# A nanobody against a strand and its neighbouring helix

The surface covered by this nanobody, on a translational machinery protein from Burkholderiales, consisted mainly of a short strand, a helix bearing tyrosines and lysines, and the loops adjoining them.

Here is the target: MLSNHVVAWIDHAQAHVIHFNPEAAETEVIKTHSSHPHNKSNANTAESTHYFNAVASALDGAREILLVGPGLEKQAFMKHLEQHHHGVAKCVMGVETVDHPTDGQLLKYARKYFLKVDQML

And here is the starting nanobody: QWQLVESGGGLVQAGGSLRLSCTASGFSLENNRMGWYRQTAGNEREWVAFINAGDYTKYADSVKGRFTISRDNAKNTVYLQMNSLKPEDTAVYYCAAPAAIEGEPGIYWGQGTPVTVSS

Computed backbone of the complex, before any changes:
Amino acid sequence: MLSNHVVAWIDHAQAHVIHFNPEAAETEVIKTHSSHPHNKSNANTAESTHYFNAVASALDGAREILLVGPGLEKQAFMKHLEQHHHGVAKCVMGVETVDHPTDGQLLKYARKYFLKVDQML
Amino acid sequence: QWQLVESGGGLVQAGGSLRLSCTASGFSLENNRMGWYRQTAGNEREWVAFINAGDYTKYADSVKGRFTISRDNAKNTVYLQMNSLKPEDTAVYYCAAPAAIEGEPGIYWGQGTPVTVSS
Repeated sequence: MLSNHVVAWIDHAQAHVIHFNPEAAETEVIKTHSSHPHNKSNANTAESTHYFNAVASALDGAREILLVGPGLEKQAFMKHLEQHHHGVAKCVMGVETVDHPTDGQLLKYARKYFLKVDQML
Repeated sequence: QWQLVESGGGLVQAGGSLRLSCTASGFSLENNRMGWYRQTAGNEREWVAFINAGDYTKYADSVKGRFTISRDNAKNTVYLQMNSLKPEDTAVYYCAAPAAIEGEPGIYWGQGTPVTVSS
């Protein structure tokens, strides 16, 4: 699906990426692969980078991106994008706290958000 | 709670310059797209420029090359540098940010700062 708008909800374990236009939406779920999901050692740095790179790949080609999530991972991911995925980073419109929504709730939130942003532009 | 305050407007001769400021309180501008709009009497607000959380900028065709938007995160402030001003730039200038308001997407607007460009 060709889409100008994407919302990505991200936490320490998974990301839900929804590409959408006025008529349709497609969801992709990217999960971290870790035997020790709460371990913050150097071994997890490579796994965190792999996870963030996979999420960044899901955002490639999007013109307008909203990042959301319940915790610190959205800020860490934004820093990762600024350092490693400059073209994606510049398309991020905002980073907001959103607790654990269903995919339907996330899409509804994103549609309202981008409607408001489009009214500004 | 959340507030945007514009400043820096005034009277200026055509060809002159002004710098507008938009300072936020209650939230951090670095996490939000910020936009400038302007409005003349009897007309709808017109988009002027925005800056994204990732520092990407975009401008309306009517101001490209003359206006520059920038952000100072330490001061929680967004600026609009307006150069080579024309009488057509006369308007009340507003800053705005999309954000969640009580869990719903919304737009915070400033009160506006008037700019008059005399010929």

Every structure and effect I'll describe was computed, not measured. Numbering runs sequentially along each chain, without an antibody scheme.

At the start, binder Asn31 and Arg33 in CDR1 made backbone hydrogen bonds with target Val95 and Met93. CDR2 met target Lys90, framework Tyr37 held target Met120, and CDR3 lay along the helix.

## CDR3 and the neighbouring loops

Here's the takeaway for binder Gly103 to Pro: predicted binding deteriorated. The glycine had only grazed target Tyr109, yet this candidate could not be placed reliably. Perhaps CDR3 needed a backbone shape that proline forbids.

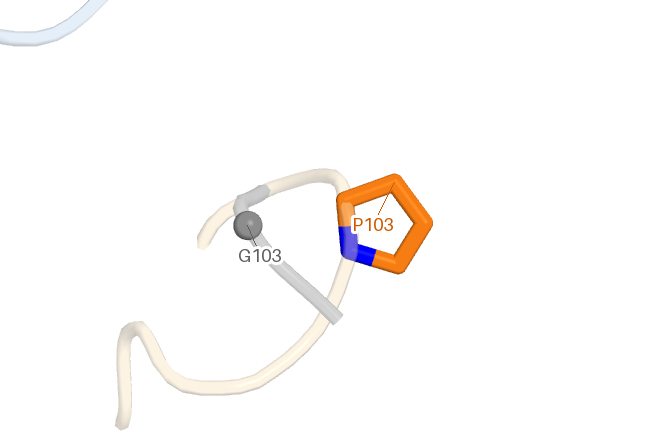
Binder Gly103 to Pro, with the old side chain gray and the new orange; target residues, blue in close-ups, were too distant to draw here. Throughout, dashed lines are the polar contacts of just the one model drawn; the text goes by what most predictions agree on, which may be fewer bonds.

The short version for binder Glu104 to Leu with Ile107 to Asp: much worse predicted binding. Glu104 had formed a salt bridge with target Lys112, and Ile107 had rested against target Lys116 and Met120. No dependable pose emerged, and removing either the charge or the nonpolar side chain could have been responsible.

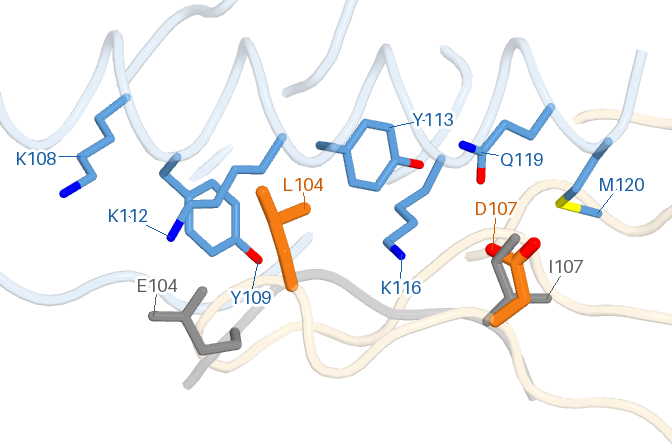
Binder Glu104 to Leu and Ile107 to Asp, overlaid on the earlier pose beside target Lys112, Lys116 and Met120.

Consider binder Arg33 to Val, Ala53 to Phe and Gly106 to Gln. Relative to the running best, predicted affinity was about level. Val33 touched target Met93 and Met120 but lost the backbone bond to Met93. Phe53 leaned on target Met78 and Val95, while Gln106 found no steady partner. Gains and losses may have cancelled, and the start stayed.

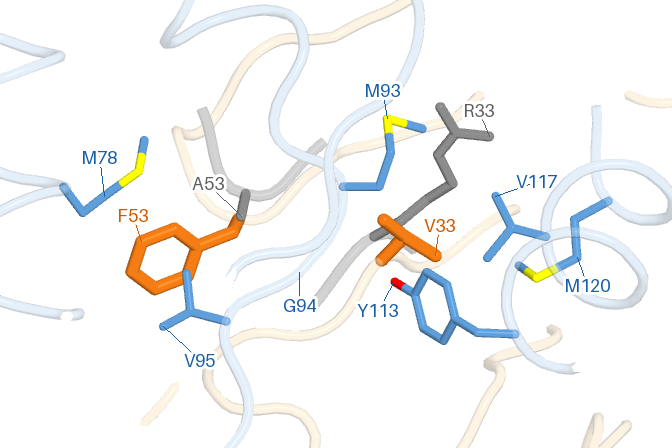
Binder Arg33 to Val and Ala53 to Phe, with target Met78, Met93, Val95 and Met120.

Changing binder Pro105 to Tyr left a far weaker predicted binder. Proline had nestled against target Tyr109, Lys112 and Tyr113, whereas this candidate had no trustworthy placement. The large ring probably fitted poorly against the helix.

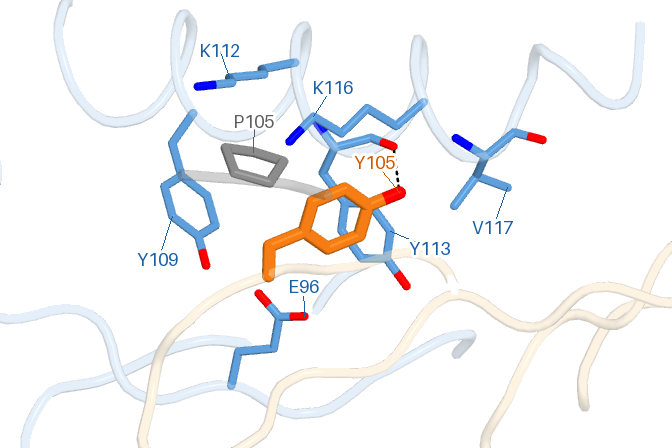
Binder Pro105 to Tyr, with target Tyr109, Lys112 and Tyr113.

## Around the target's methionines

If I had to sum up the prediction for binder Gly35 to Leu, it'd be far better. Glycine had made no lasting contact, but leucine reached target Met120, plausibly filling a nonpolar gap. Binder Asn31 and Ala53 also gained hydrogen bonds to target Gln75 and Met93, respectively. This became the running best.

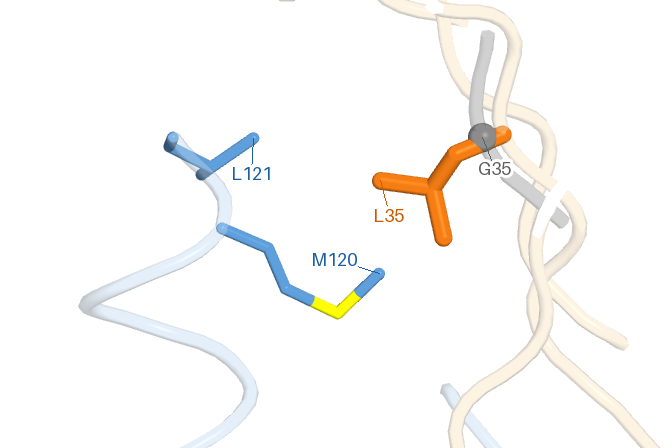
Binder Gly35 to Leu, with target Met120 and Leu121.

What was modeled next was binder Gly106 to Asp, and it appeared to impair binding. A glancing contact with target Lys116 became a salt bridge, so the contacts did not explain the loss.

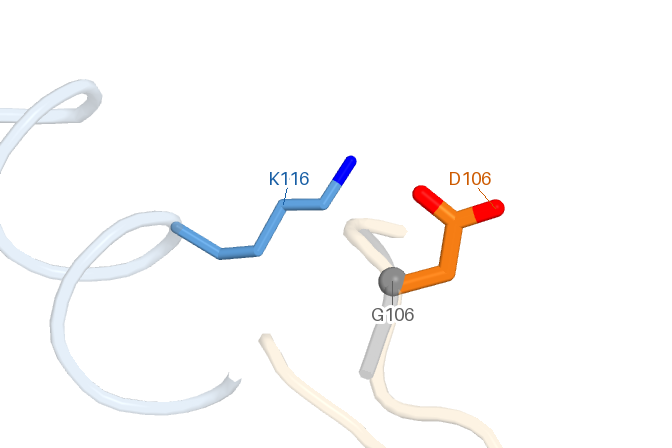
Binder Gly106 to Asp, with target Lys116.

Here's the takeaway for binder Arg33 to Leu: predicted binding improved. Leucine gave up a salt bridge with target Glu64, kept the backbone bond and packing with Met93, and added Val117. Nearby CDR2 contacts also shifted. This greasy patch seemed to prefer an uncharged partner, and Leu33 was carried forward.

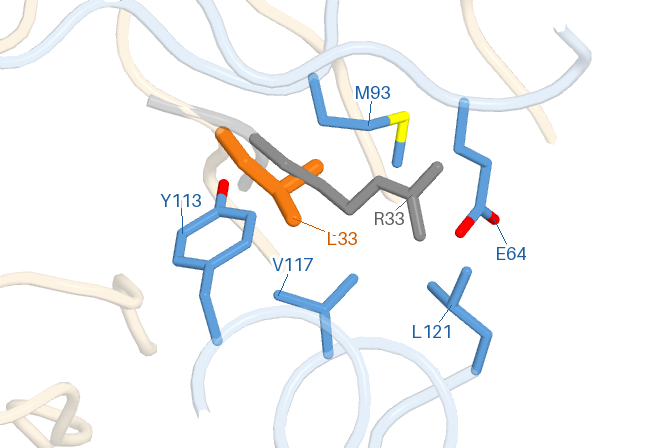
Binder Arg33 to Leu, with target Glu64, Met93 and Val117.

## The face of the helix

The short version for binder Leu33 to Tyr, Gly54 to Ile and Pro105 to Tyr: much worse expected binding. These positions had faced target Met93, Val92 and the helix, respectively. With all three enlarged, no reliable pose remained, and the blame could not be divided.

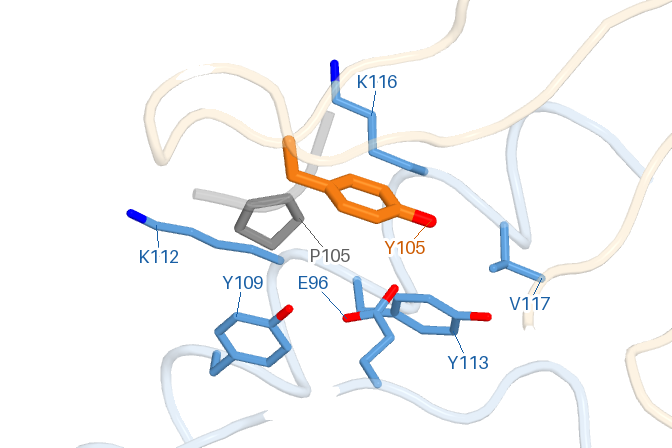
Binder Pro105 to Tyr, with target Tyr109, Tyr113 and Lys116.

Consider binder Pro105 to Tyr alone. Relative to the running best, computed affinity fell sharply. Tyrosine hydrogen-bonded to target Glu96 and Tyr109 but lost proline's packing against Lys112 and Lys116. The new bonds apparently could not make up for a poorer fit.

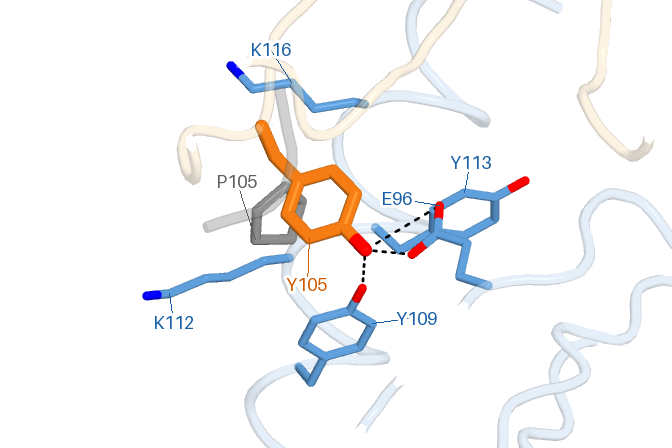
Binder Pro105 to Tyr, with target Glu96, Tyr109, Lys112 and Lys116.

Changing binder Pro98 to Leu and Pro105 to Gln gave a stronger predicted binder, the new running best. Position 98 extended its reach from target Val117 to Tyr113 and Lys116. Gln105 stayed against both target tyrosines and hydrogen-bonded to Glu96, Tyr109 and Lys116, although binder Glu104 lost its salt bridge. Either mutation, or both, could have supplied the gain.

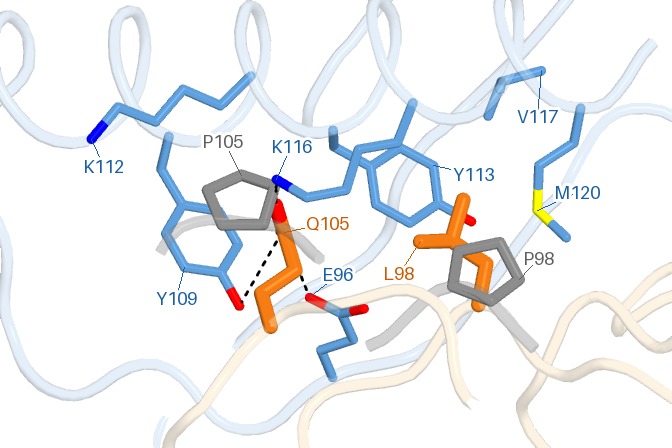
Binder Pro98 to Leu and Pro105 to Gln, with target Glu96, Tyr109, Tyr113, Lys116 and Val117.

## The strand and the adjoining loops

In a word, the prediction for binder Phe50 to Tyr was neutral. Both rings lay against target Met93 and Leu121, and the hydroxyl added no bond to the target. Phe50 stayed.

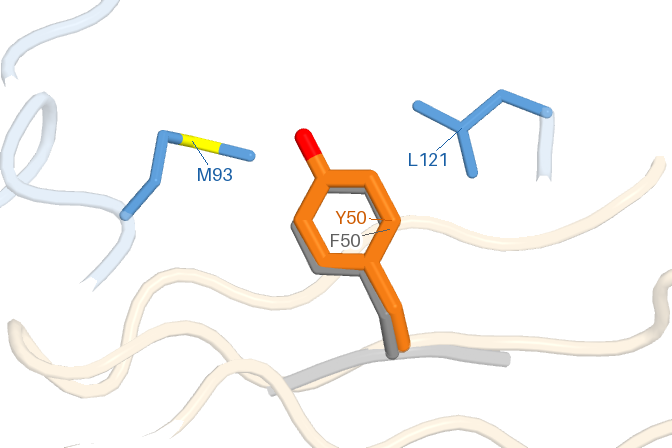
Binder Phe50 to Tyr, with target Met93 and Leu121.

What was modeled here was binder Asn32 to Lys, Met34 to Val and Leu35 to Gly, and the combination appeared to enhance binding. Where asparagine had brushed target Met93, lysine formed a salt bridge with Glu96 and a hydrogen bond to the Val95 backbone. Val34 and Gly35 only skimmed target Met120, but binder Leu33 and Leu98 now pressed against it, which may explain why Leu35 could be spared. All three mutations were carried forward, their separate contributions unresolved.

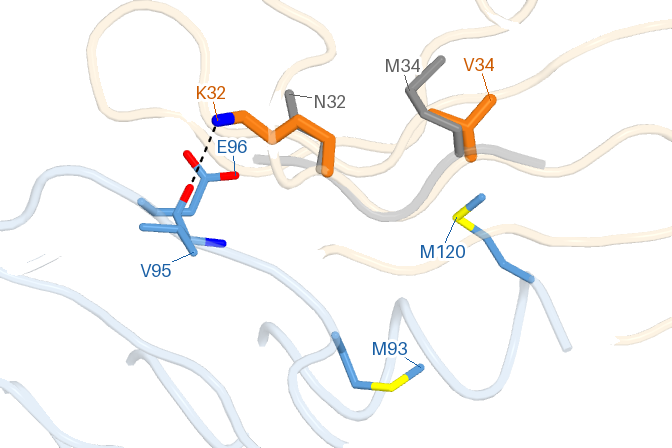
Binder Asn32 to Lys and Met34 to Val, with target Val95, Glu96 and Met120.

## Across helix and strand

Here's the takeaway for binder Gln105 to Ile: predicted binding held steady. Isoleucine lost the hydrogen bonds to the backbone of target Tyr109 and Tyr113 but kept the packing along the helix, suggesting that fit mattered more than those bonds. Gln105 remained.

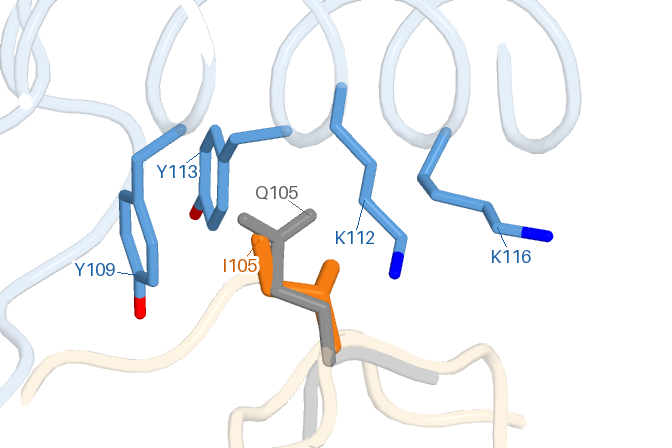
Binder Gln105 to Ile, with target Tyr109, Lys112, Tyr113 and Lys116.

The short version for binder Lys32 to Trp, Phe50 to Trp and Ala96 to Gln: far worse predicted binding. Trp32 lost lysine's links to target Val95 and Glu96, Trp50 traded target Leu121 for Met93, and binder Gln96 settled against target Met120. I suspect the missing lysine, though no candidate isolated it.

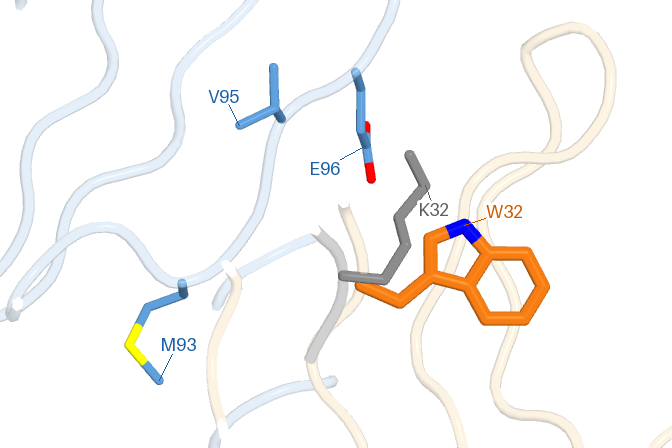
Binder Lys32 to Trp, with target Met93, Val95 and Glu96.

Consider binder Asn31 to Trp. Modeled affinity was neither clearly raised nor lowered. Tryptophan kept the backbone bond to target Val95, spread over Gln75, Met78 and Lys79, and hydrogen-bonded to Glu82. Why this brought no gain was unclear, and Asn31 stayed.

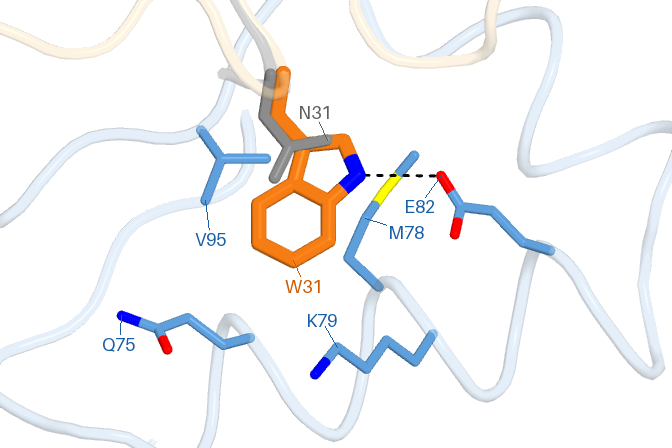
Binder Asn31 to Trp, with target Gln75, Met78, Lys79, Glu82 and Val95.

Changing binder Gly35 to Trp, Leu98 to Arg and Ala99 to Lys left a far weaker predicted binder, in a different pose. Trp35 engaged target Val117 through Met120, but Arg98 only grazed the patch leucine had covered, and Lys99 had no steady partner. Added bulk, or positive charge near a lysine-bearing helix, may have displaced the nanobody.

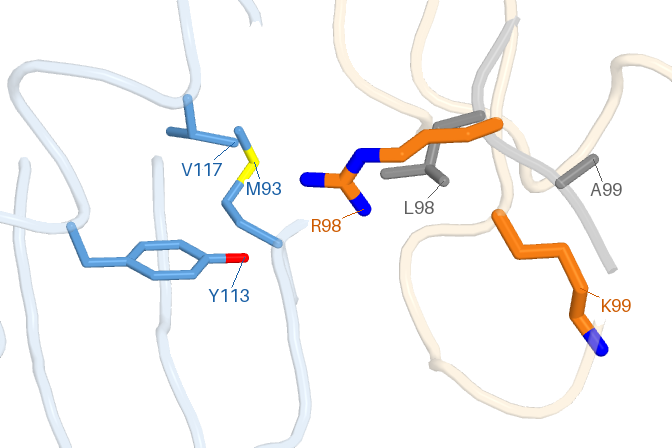
Binder Leu98 to Arg and Ala99 to Lys, with the old binder overlaid on the new pose beside target Met93, Tyr113 and Val117.

If I had to sum up the prediction for binder Gly54 to Ser, Ala100 to Thr and Gln105 to Val, it'd be neutral. Ser54 exchanged a bond to the backbone of target Val92 for one to Ala89, and Thr100 added a bond to target Tyr109. Val105 kept most of the helix packing without glutamine's hydrogen bonds. These trades may have balanced, and the running best stood.

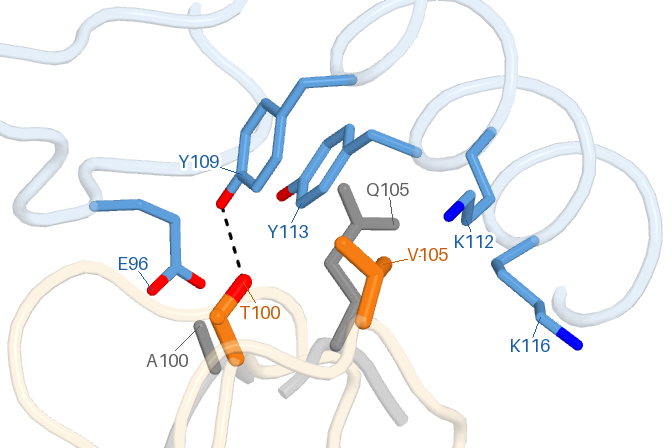
Binder Ala100 to Thr and Gln105 to Val, with target Glu96, Tyr109, Lys112 and Tyr113.

## The whole interface

The best design overall carried Asn32 to Lys, Arg33 to Leu, Met34 to Val, Pro98 to Leu and Pro105 to Gln, and its predicted binding was far better than the start's.

Here is its sequence: QWQLVESGGGLVQAGGSLRLSCTASGFSLENKLVGWYRQTAGNEREWVAFINAGDYTKYADSVKGRFTISRDNAKNTVYLQMNSLKPEDTAVYYCAALAAIEGEQGIYWGQGTPVTVSS

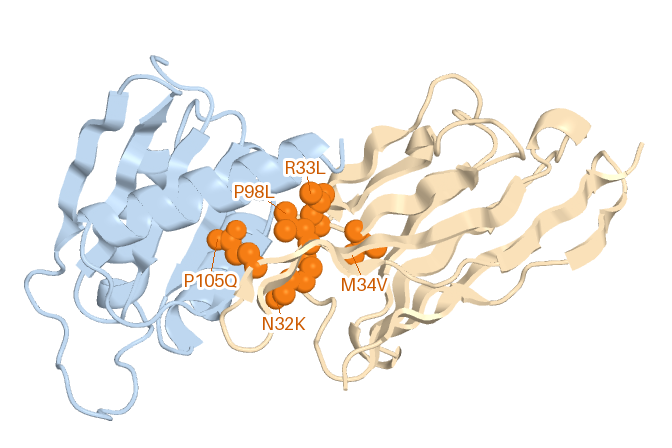
The final complex, with the target pale blue, the binder pale orange and side chains differing from the start as orange spheres.

So what did this target want? The predictions favored backbone pairing along target Val92 to Glu96, supplied by binder positions 31, 33, 53, 54 and 100, with a lysine at 32 facing target Glu96. They also favored nonpolar cover over target Met93, Val117 and Met120, shared among binder Leu33, Tyr37, Leu98 and Ile107. Leucine at 35 helped before Leu33 and Leu98 covered Met120. At binder position 105, a modestly sized side chain lying along the helix suited the predictions, whether polar or not.

The predictions went against tyrosine at binder position 105, proline at 103 and aspartate at 106. They also disfavored combinations that put charge at 98 or 107, or large rings at 32 or 33. Above all, they favored designs that kept the strand paired and the nonpolar patch covered, and an extra salt bridge or hydrogen bond was no guarantee of a gain.